Substitutions in a minibinder against a DUF5655 domain-containing protein

Target sequence, from a DUF5655 domain-containing protein of Candidatus Marsarchaeota: MIHISKQMTVKGVQTRVYEYITNYLEKLGYEIVQKNEPFIVISRKKGQYLLNNASYELWLTIALAGESFVNVFLDYQLRKADEAKKSNNGHVMISNSNEILSEIEKQYEYLWTLLTKYYTD

Starting sequence of the 85-residue binder: HELDEFQIYISASLLQSIINYYKNMIKKNPKKKEKYQKIIQKAKGLLKPVVEKLEKNFEEFAKAIGPKKAKKELKEFKELLKELS

Predicted complex (target, then binder):
């Protein structure tokens, strides 16, 4: 199981940063699985990654703590897909774990840009 | 889809870290103690049902992270919930 942590700092009010993140996760292709407002959201990227004849799902948990500056902790996990999954849509063929790491970095950069360049409190 | 016990554990661990962050903020800025204590109590309110679920499903939790670690982590979560702050 691949498990990668990222962190950033966002200027803003925690409840508003939380709402902004949760509203944008679905636009970024994530399905929200659980909320523990205003601290934690657990999500899963729609689609699957095919590696070595096994299917994987990307899970993203985001945790927030702060005051004037919100610390945003991101936990990316590549988890083996449930055997009951039948979807062929959204599969991404990958050759090795470095391609997975690159995809996670790309997803992080989208969120980083969103939260640091476009978000206004 | 329901969360598996590993993901529930990750949520508990993150809530613990959030609580500890604000405990440290009290040390750094005692003037805001009451504000941070309210945030800590809210986070503990979220942590309590998560810990109860891990305890109820301890066999699956122990499979997810190992029985020794699961026992230790559960004890630490419960001690944190009992703390007066």
């Amino acid at each position: 199981m691949i498990h990668i942590s990222k962190q950033m700092t966002v200027k803003g009010v925690q409840t508003r940063v939380y709402e902004y993140i949760t509203n944008y996760l679905e636009k970024l292709g994530y399905e929200i699985v659980q909320k523990n407002e205003p601290f934690i959201v657990i999500s899963r990227k729609k689609g699957q990654y095919l590696l070595n004849n096994a299917s994987y799902e990307l899970w993203l948990t985001i945790a927030l703590a702060g005051e004037s500056f919100v610390n945003v902790f991101l936990d990316y996990q590549l988890r083996k897909a449930d055997e009951a999954k039948k979807s062929n849509n959204g599969h991404v063929m990958i050759s090795n774990s470095n391609e997975i790491l690159s995809e996670i970095e790309k997803q992080y950069e989208y969120l980083w840009t969103l939260l640091t360049k476009y978000y206004t409190d | 889809h329901e969360l598996d016990e590993f993901q529930i554990y990750i949520s508990a661990s993150l809530l613990q870290s959030i609580i500890n962050y604000y405990k440290n903020m009290i040390k750094k800025n005692p003037k805001k103690k009451e504000k941070y204590q309210k945030i800590i109590q809210k986070a503990k309110g979220l942590l309590k049902p998560v810990v109860e679920k891990l305890e109820k499903n301890f066999e699956e939790f122990a499979k997810a992270i190992g029985p020794k670690k699961a026992k230790k982590e559960l004890k630490e979560f419960k001690e944190l919930l009992k703390e007066l702050s």

The site lay mostly on the target's β-strands. Target residues F39, I40, A63, A65 and F73 formed a hydrophobic centre, bordered by the polar N36, E37 and E67, while I42, W59, T61, Q77 and R79 received the binder's N-terminal region. Helix 1 of the binder lay across the strands, and helix 2 covered target F39 and the nearby loops.

All structures and effects on binding described here were computed, and none was measured. Each trial was built on, and compared with, the best design up to that point, called the template.

Trial 1 introduced I18T in helix 1, where the isoleucine rested against target F39 and I40. The variant ranked far lower and was set aside. Threonine still touched F39, reached A65 and hydrogen-bonded to the backbone of target L64, but no longer packed against I40. A hydrogen bond was probably poor compensation for placing a smaller, polar side chain in the hydrophobic centre.

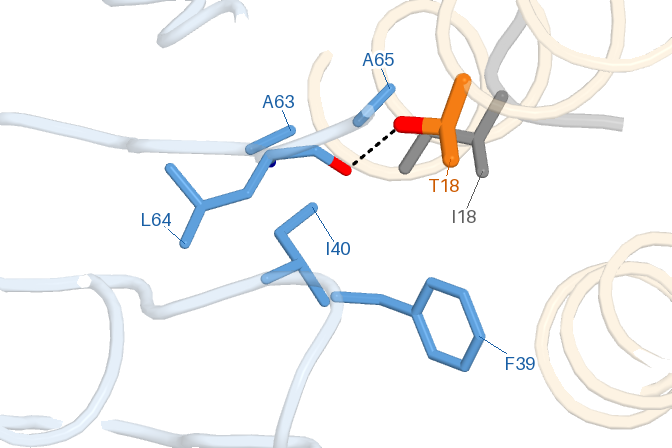
I18T beside target F39, I40, L64 and A65, with the old side chain in gray, the new one in orange and target residues in blue. Here and below, any dashes link polar atoms that lie close in one sampled model; only those that persist from model to model count as bonds in the text.

In trial 2, S11T replaced a helix 1 serine that only grazed target I40 and I42. The modelled interface improved, and the variant became the template. Threonine added a faint contact with target N36, while binder H1 lost its contact with target R44. The contacts do not readily explain the gain, although the extra methyl group may suit the neighbouring isoleucines.

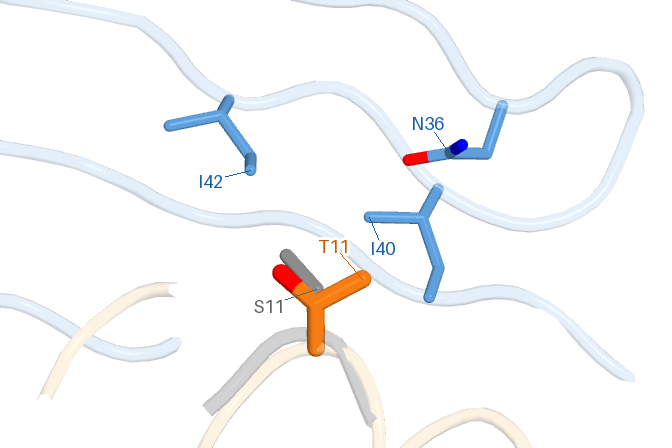
S11T with target N36, I40 and I42.

Trial 3 tested A43F at a helix 2 alanine that sat against target F39. This was predicted to diminish binding greatly, and alanine was retained. The phenylalanine lay against target A65 instead, binder L15 lost F39, and binder I18 exchanged F39 and I40 for F73. The ring apparently could not fit where the methyl group had been and displaced the binder.

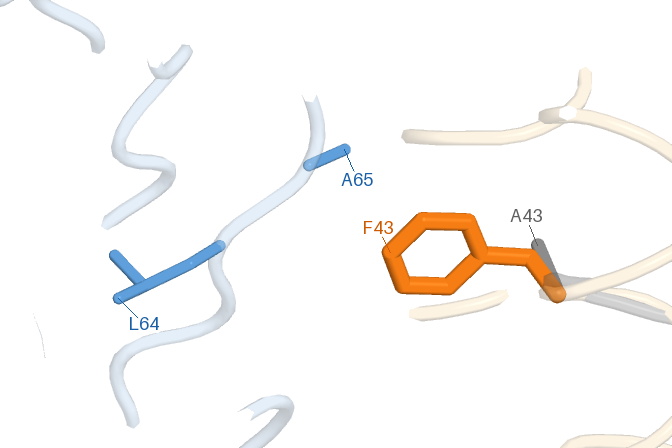
A43F near target L64 and A65, with the old binder superimposed on the new pose.

Trial 4 made L46Q further along helix 2, where leucine contacted target N36 and F39. The design ranked higher and was carried forward. Glutamine preserved both contacts and added a hydrogen bond to the backbone of target E37, and binder H1 regained target R44. This border position seemed to favor a side chain able both to pack and to satisfy an exposed backbone group.

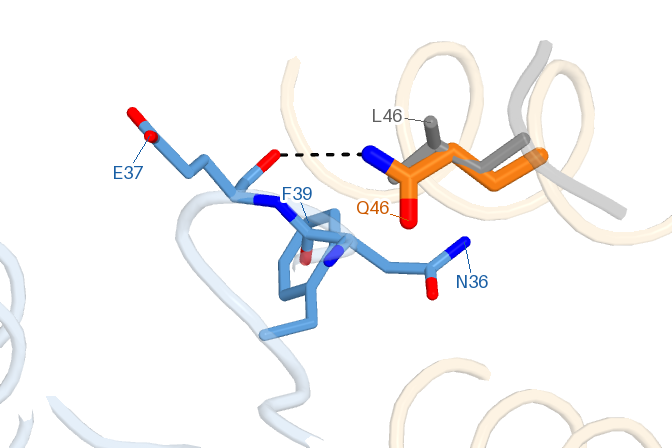
L46Q with target N36, E37 and F39.

Trial 5 combined E2K, Y22H and K42T. Binder E2 had no stable partner, and K42 lay against target P38 and F39. Y22, in helix 1, touched target A65 and hydrogen-bonded to Q14 and the G66 backbone. The modelled interface deteriorated sharply, so the set was dropped. H22 kept only the A65 contact, and T42 only F39. Losing the tyrosine's two hydrogen bonds was a plausible cause, but the substitutions were not tested separately.

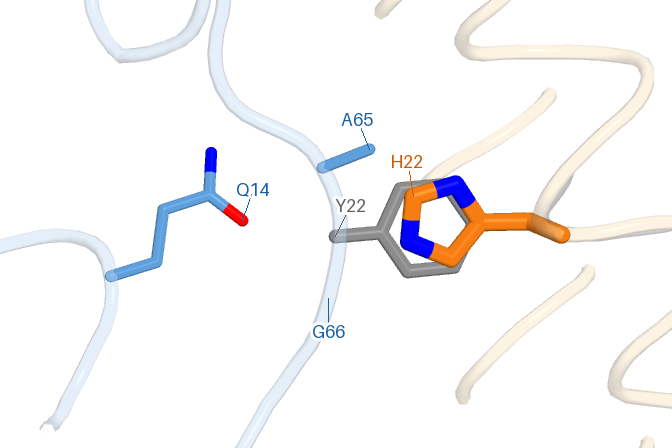
Y22H with target Q14, A65 and G66.

In trial 6, I18Y replaced the isoleucine then nestled among target F39, I40 and A65. The variant ranked far below the template and was discarded. It could not be placed on the target with confidence, which suggested that the space was too tight for a large ring bearing a hydroxyl group.

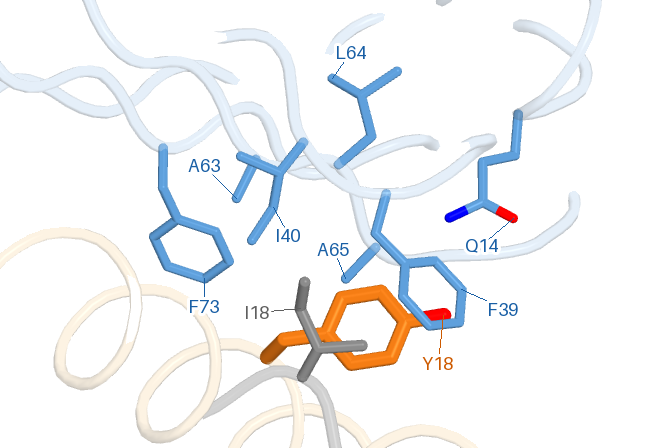
I18Y among target F39, I40, A63, A65 and F73.

Trial 7 joined H1D and L3S in the N-terminal loop with Q46Y. Binder H1 had hydrogen-bonded to target R44, L3 had touched target I42 and W59, and Q46 had engaged target N36, E37 and F39. The ranking hardly moved, and the template stayed. D1 had no lasting contact and S3 merely brushed target R79, whereas Y46 retained the packing and the hydrogen bond to the E37 backbone. The loop contacts may have mattered little, though opposing effects could have cancelled.

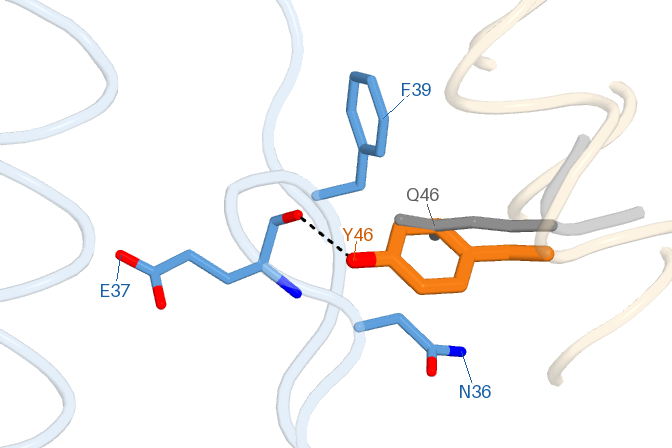
Q46Y with target N36, E37 and F39.

Trial 8 comprised H1Y, Q7D and Y36H. In the template, H1 engaged target R44, Q7 in helix 1 touched target I42 and hydrogen-bonded to T61 and Q77, and Y36 in helix 2 hydrogen-bonded to target E67. The combination was predicted to diminish binding and was not kept. Y1 spread over target V33, R44 and W59. D7 gave up the glutamine's contacts for a salt bridge with target R79, which binder D4 lost. H36 scarcely reached E67, and the salt bridge from binder K35 to E67 also disappeared. Disruption of either polar network could have been responsible.

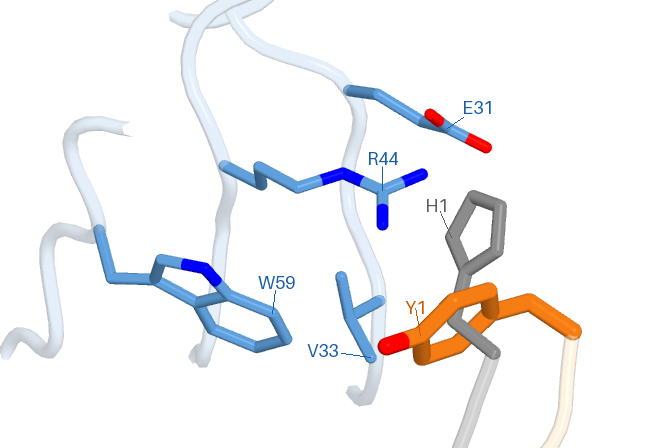
H1Y with target E31, V33, R44 and W59.

Trial 9 made K32H in the loop before helix 2, where lysine formed a salt bridge with target E67. Predicted binding was essentially unchanged, and the lysine remained. Histidine made no persistent contact, so this bridge appeared dispensable, perhaps because binder K35 and Y36 still held E67.

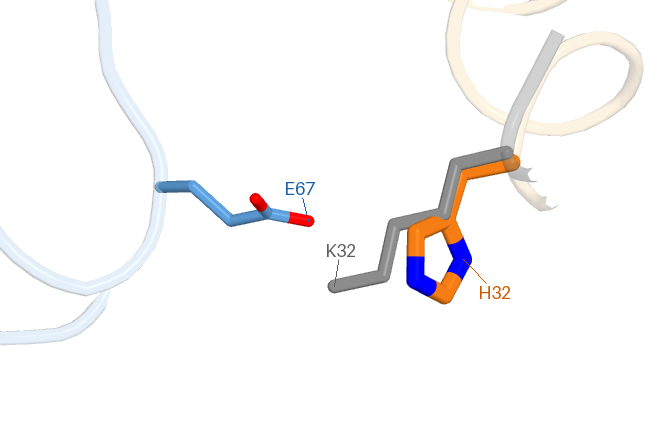
K32H and target E67.

In trial 10, H1M replaced the terminal histidine that leaned on target R44 and hydrogen-bonded to it. The variant ranked level with the template and was not adopted. Methionine lay against target R44 and W59 without the hydrogen bond. Chain ends are often mobile, which may be why the exchange counted for little.

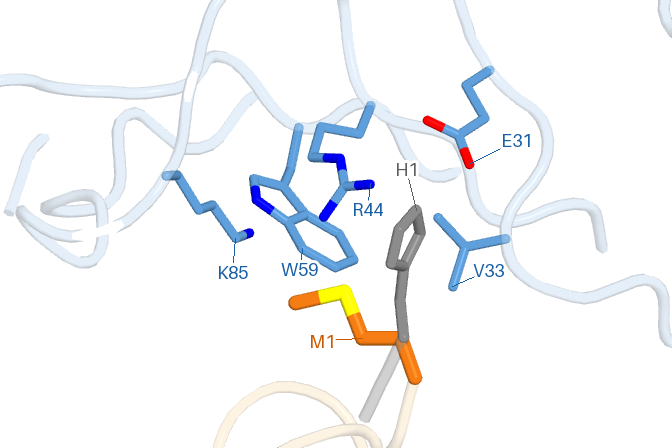
H1M near target V33, R44 and W59.

Trial 11 introduced F6L early in helix 1, where the ring contacted target M1 and Q77. The modelled interface neither improved nor deteriorated appreciably, leaving the template as it was. Leucine touched only M1, implying that the ring's contact with Q77 was not essential.

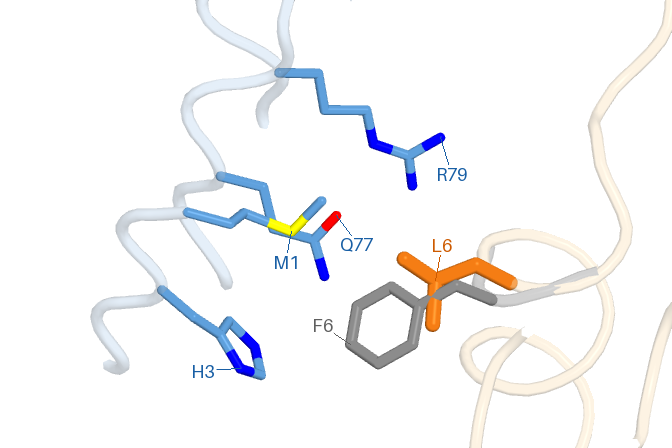
F6L with target M1, H3, Q77 and R79.

Trial 12 placed I18E at the position facing target F39, I40 and A65. Predicted binding fell steeply, and the substitution was rejected. No reliable bound arrangement emerged, probably because burying a carboxylate among nonpolar groups is costly. Together with threonine and tyrosine, glutamate indicated that this position needed both the size and the hydrophobicity of isoleucine.

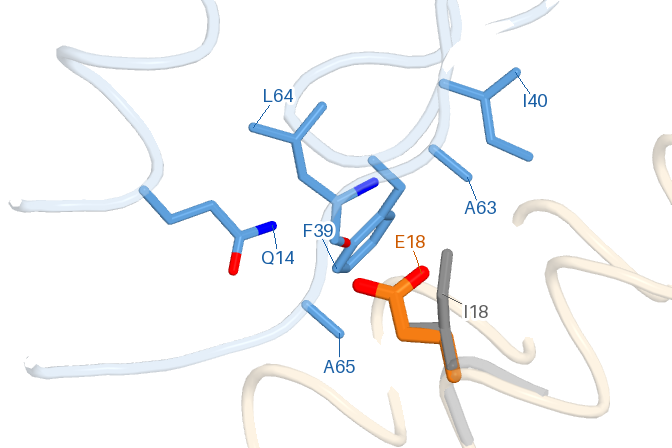
I18E near target F39, I40, A63 and A65, with the variant superimposed on the earlier design's pose.

Trial 13 changed three helix 1 residues through I8L, L15F and S17K. Of these, only L15 had steady partners, target F39 and I40. The set was predicted to boost binding, and all three entered the template. F15 covered target N36 as well as F39 and I40, K17 lay against target F73, and L8 stayed clear. Binder I10, L14 and I18 gained contacts with target D75, T61 and A63, respectively, while binder L3 loosened from W59. The larger ring and the lysine's long hydrocarbon stem probably extended the packing, though no single substitution could be credited.

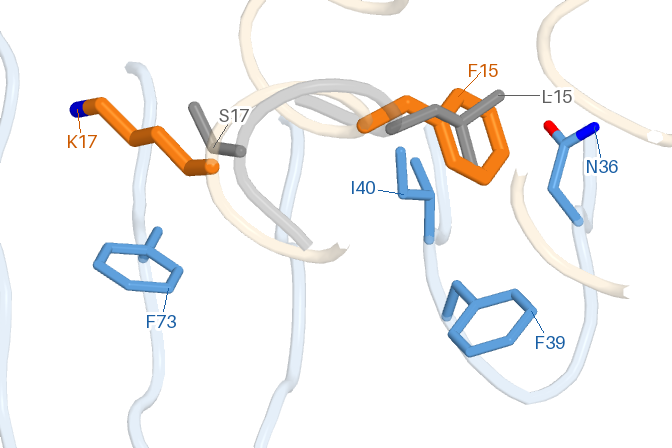
L15F and S17K with target N36, F39, I40 and F73.

Trial 14 applied Q7H, Y22H and Y36K to three hydrogen-bonding residues. Q7 had bonded to target T61 and Q77, Y22 to target Q14 and the G66 backbone, and Y36 to target E67. The variant ranked lower and went no further. H7 rested on target W59 and H22 on G66, both without hydrogen bonds, while K36 formed a salt bridge with E67. The new charge pair seemingly did not offset the lost bonds, which the histidines may have lacked the reach or geometry to make.

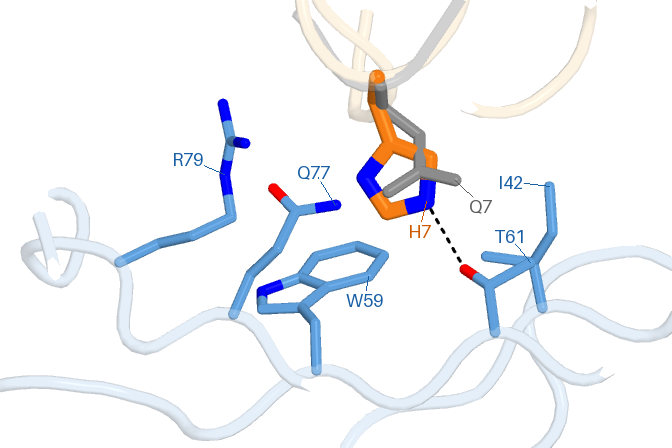
Q7H with target I42, W59, T61 and Q77.

Trial 15 brought together L3P, F6V and K17Q. Binder L3 had skimmed target V33, Q34, I42 and W59, F6 had contacted target M1, H3 and Q77, and K17 had lain on target F73. The modelled interface deteriorated, and none was retained. P3 touched V33, V6 shifted to target R79, Q17 hardly reached F73, and binder I18 lost target A63. Thinner packing along helix 1 was a possible reason, as was valine's low helix propensity, but the contributions could not be separated.

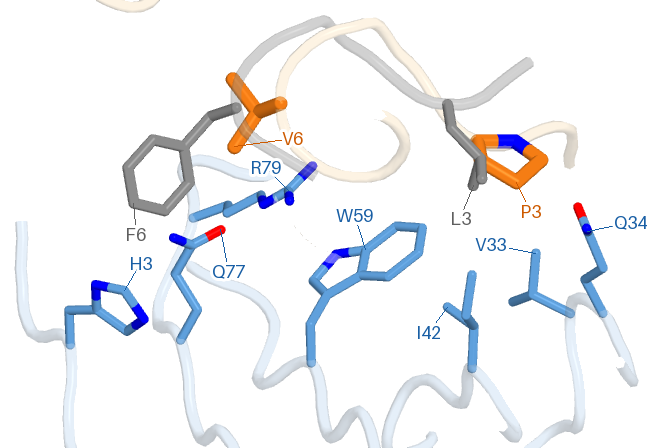
F6V and L3P with target H3, V33, W59, Q77 and R79.

Trial 16 combined K17R, at the contact with target F73, with K48E in helix 2 and E76K in helix 4, where neither original residue steadily touched the target. The ranking was about the same, so the template stood. Arginine maintained the F73 contact, and the other two remained unengaged. Either long basic side chain appeared able to lie against the ring.

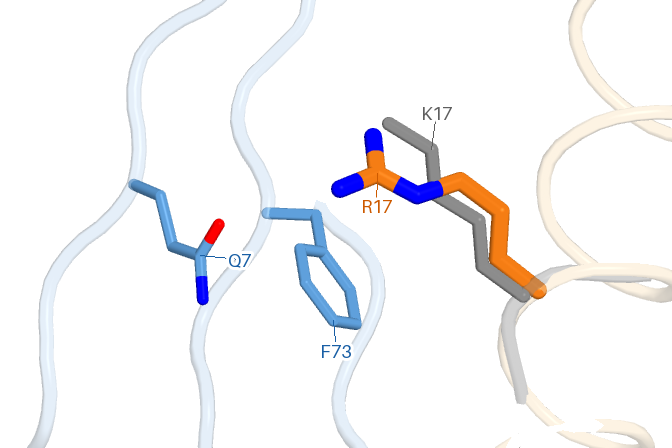
K17R with target Q7 and F73.

In trial 17, L3Y replaced the loop leucine that was loosely associated with target V33, Q34, I42 and W59. Little change in binding was predicted, and leucine was kept. Y3 lay against target R79 and formed a backbone hydrogen bond with it. As at position 1, new contacts from this loop seemed to bring little net benefit.

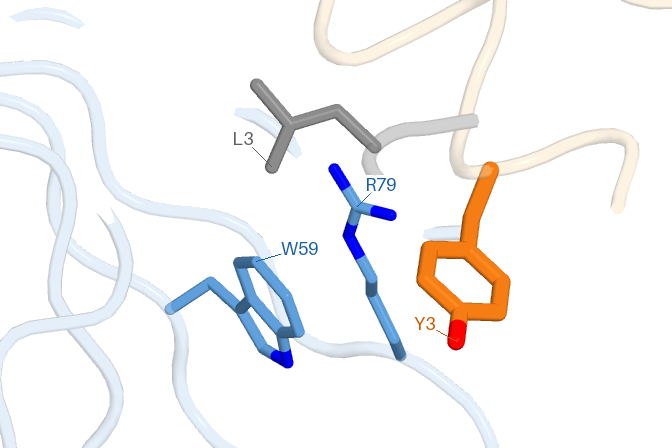
L3Y near target W59 and R79, with the old binder superimposed on the new pose.

Trial 18 tested F15K, at the ring covering target N36, F39 and I40. The variant ranked lower, and phenylalanine stayed. Lysine kept I40 and hydrogen-bonded to the backbone of target E37, but no longer packed against N36 or F39. The polar bond probably could not replace the nonpolar cover that phenylalanine, and leucine before it, had given F39.

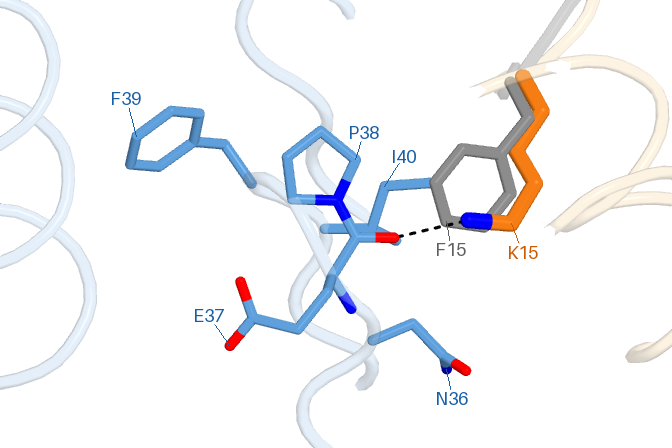
F15K with target N36, E37, F39 and I40.

The best design overall was that of trial 13, carrying I8L, S11T, L15F, S17K and L46Q. It ranked far higher than the start, and its interface was predicted with confidence.

Final sequence: HELDEFQLYITASLFQKIINYYKNMIKKNPKKKEKYQKIIQKAKGQLKPVVEKLEKNFEEFAKAIGPKKAKKELKEFKELLKELS

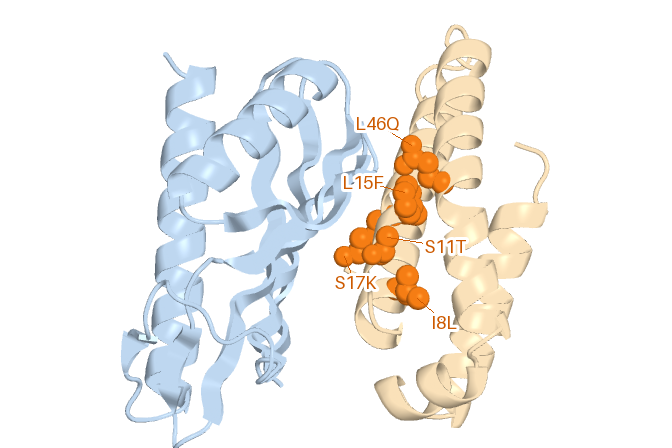
The final complex, with the target in pale blue, the binder in pale orange and side chains that differ from the start as orange spheres.

The predictions favored a binder that covered the target's hydrophobic centre with closely fitting nonpolar side chains: L14, F15 and especially I18 from helix 1, with I39 and a small A43 from helix 2. Beside these, threonine was preferred to serine at position 11, and position 46 suited a side chain that both packed and hydrogen-bonded to the target E37 backbone. Evidence from combined substitutions, and hence less certain, supported lysine or arginine at position 17 against target F73, along with hydrogen bonds from Q7 to target T61 and Q77, from Y22 to target Q14 and G66, and from Y36 to target E67. Binder positions 1, 3 and 32 were comparatively tolerant, and position 6 accepted leucine as well as phenylalanine. The predictions argued against polar, charged or oversized residues at position 18, bulk at 43, lysine at 15, and combinations that removed the hydrogen bonds at 7 or 22.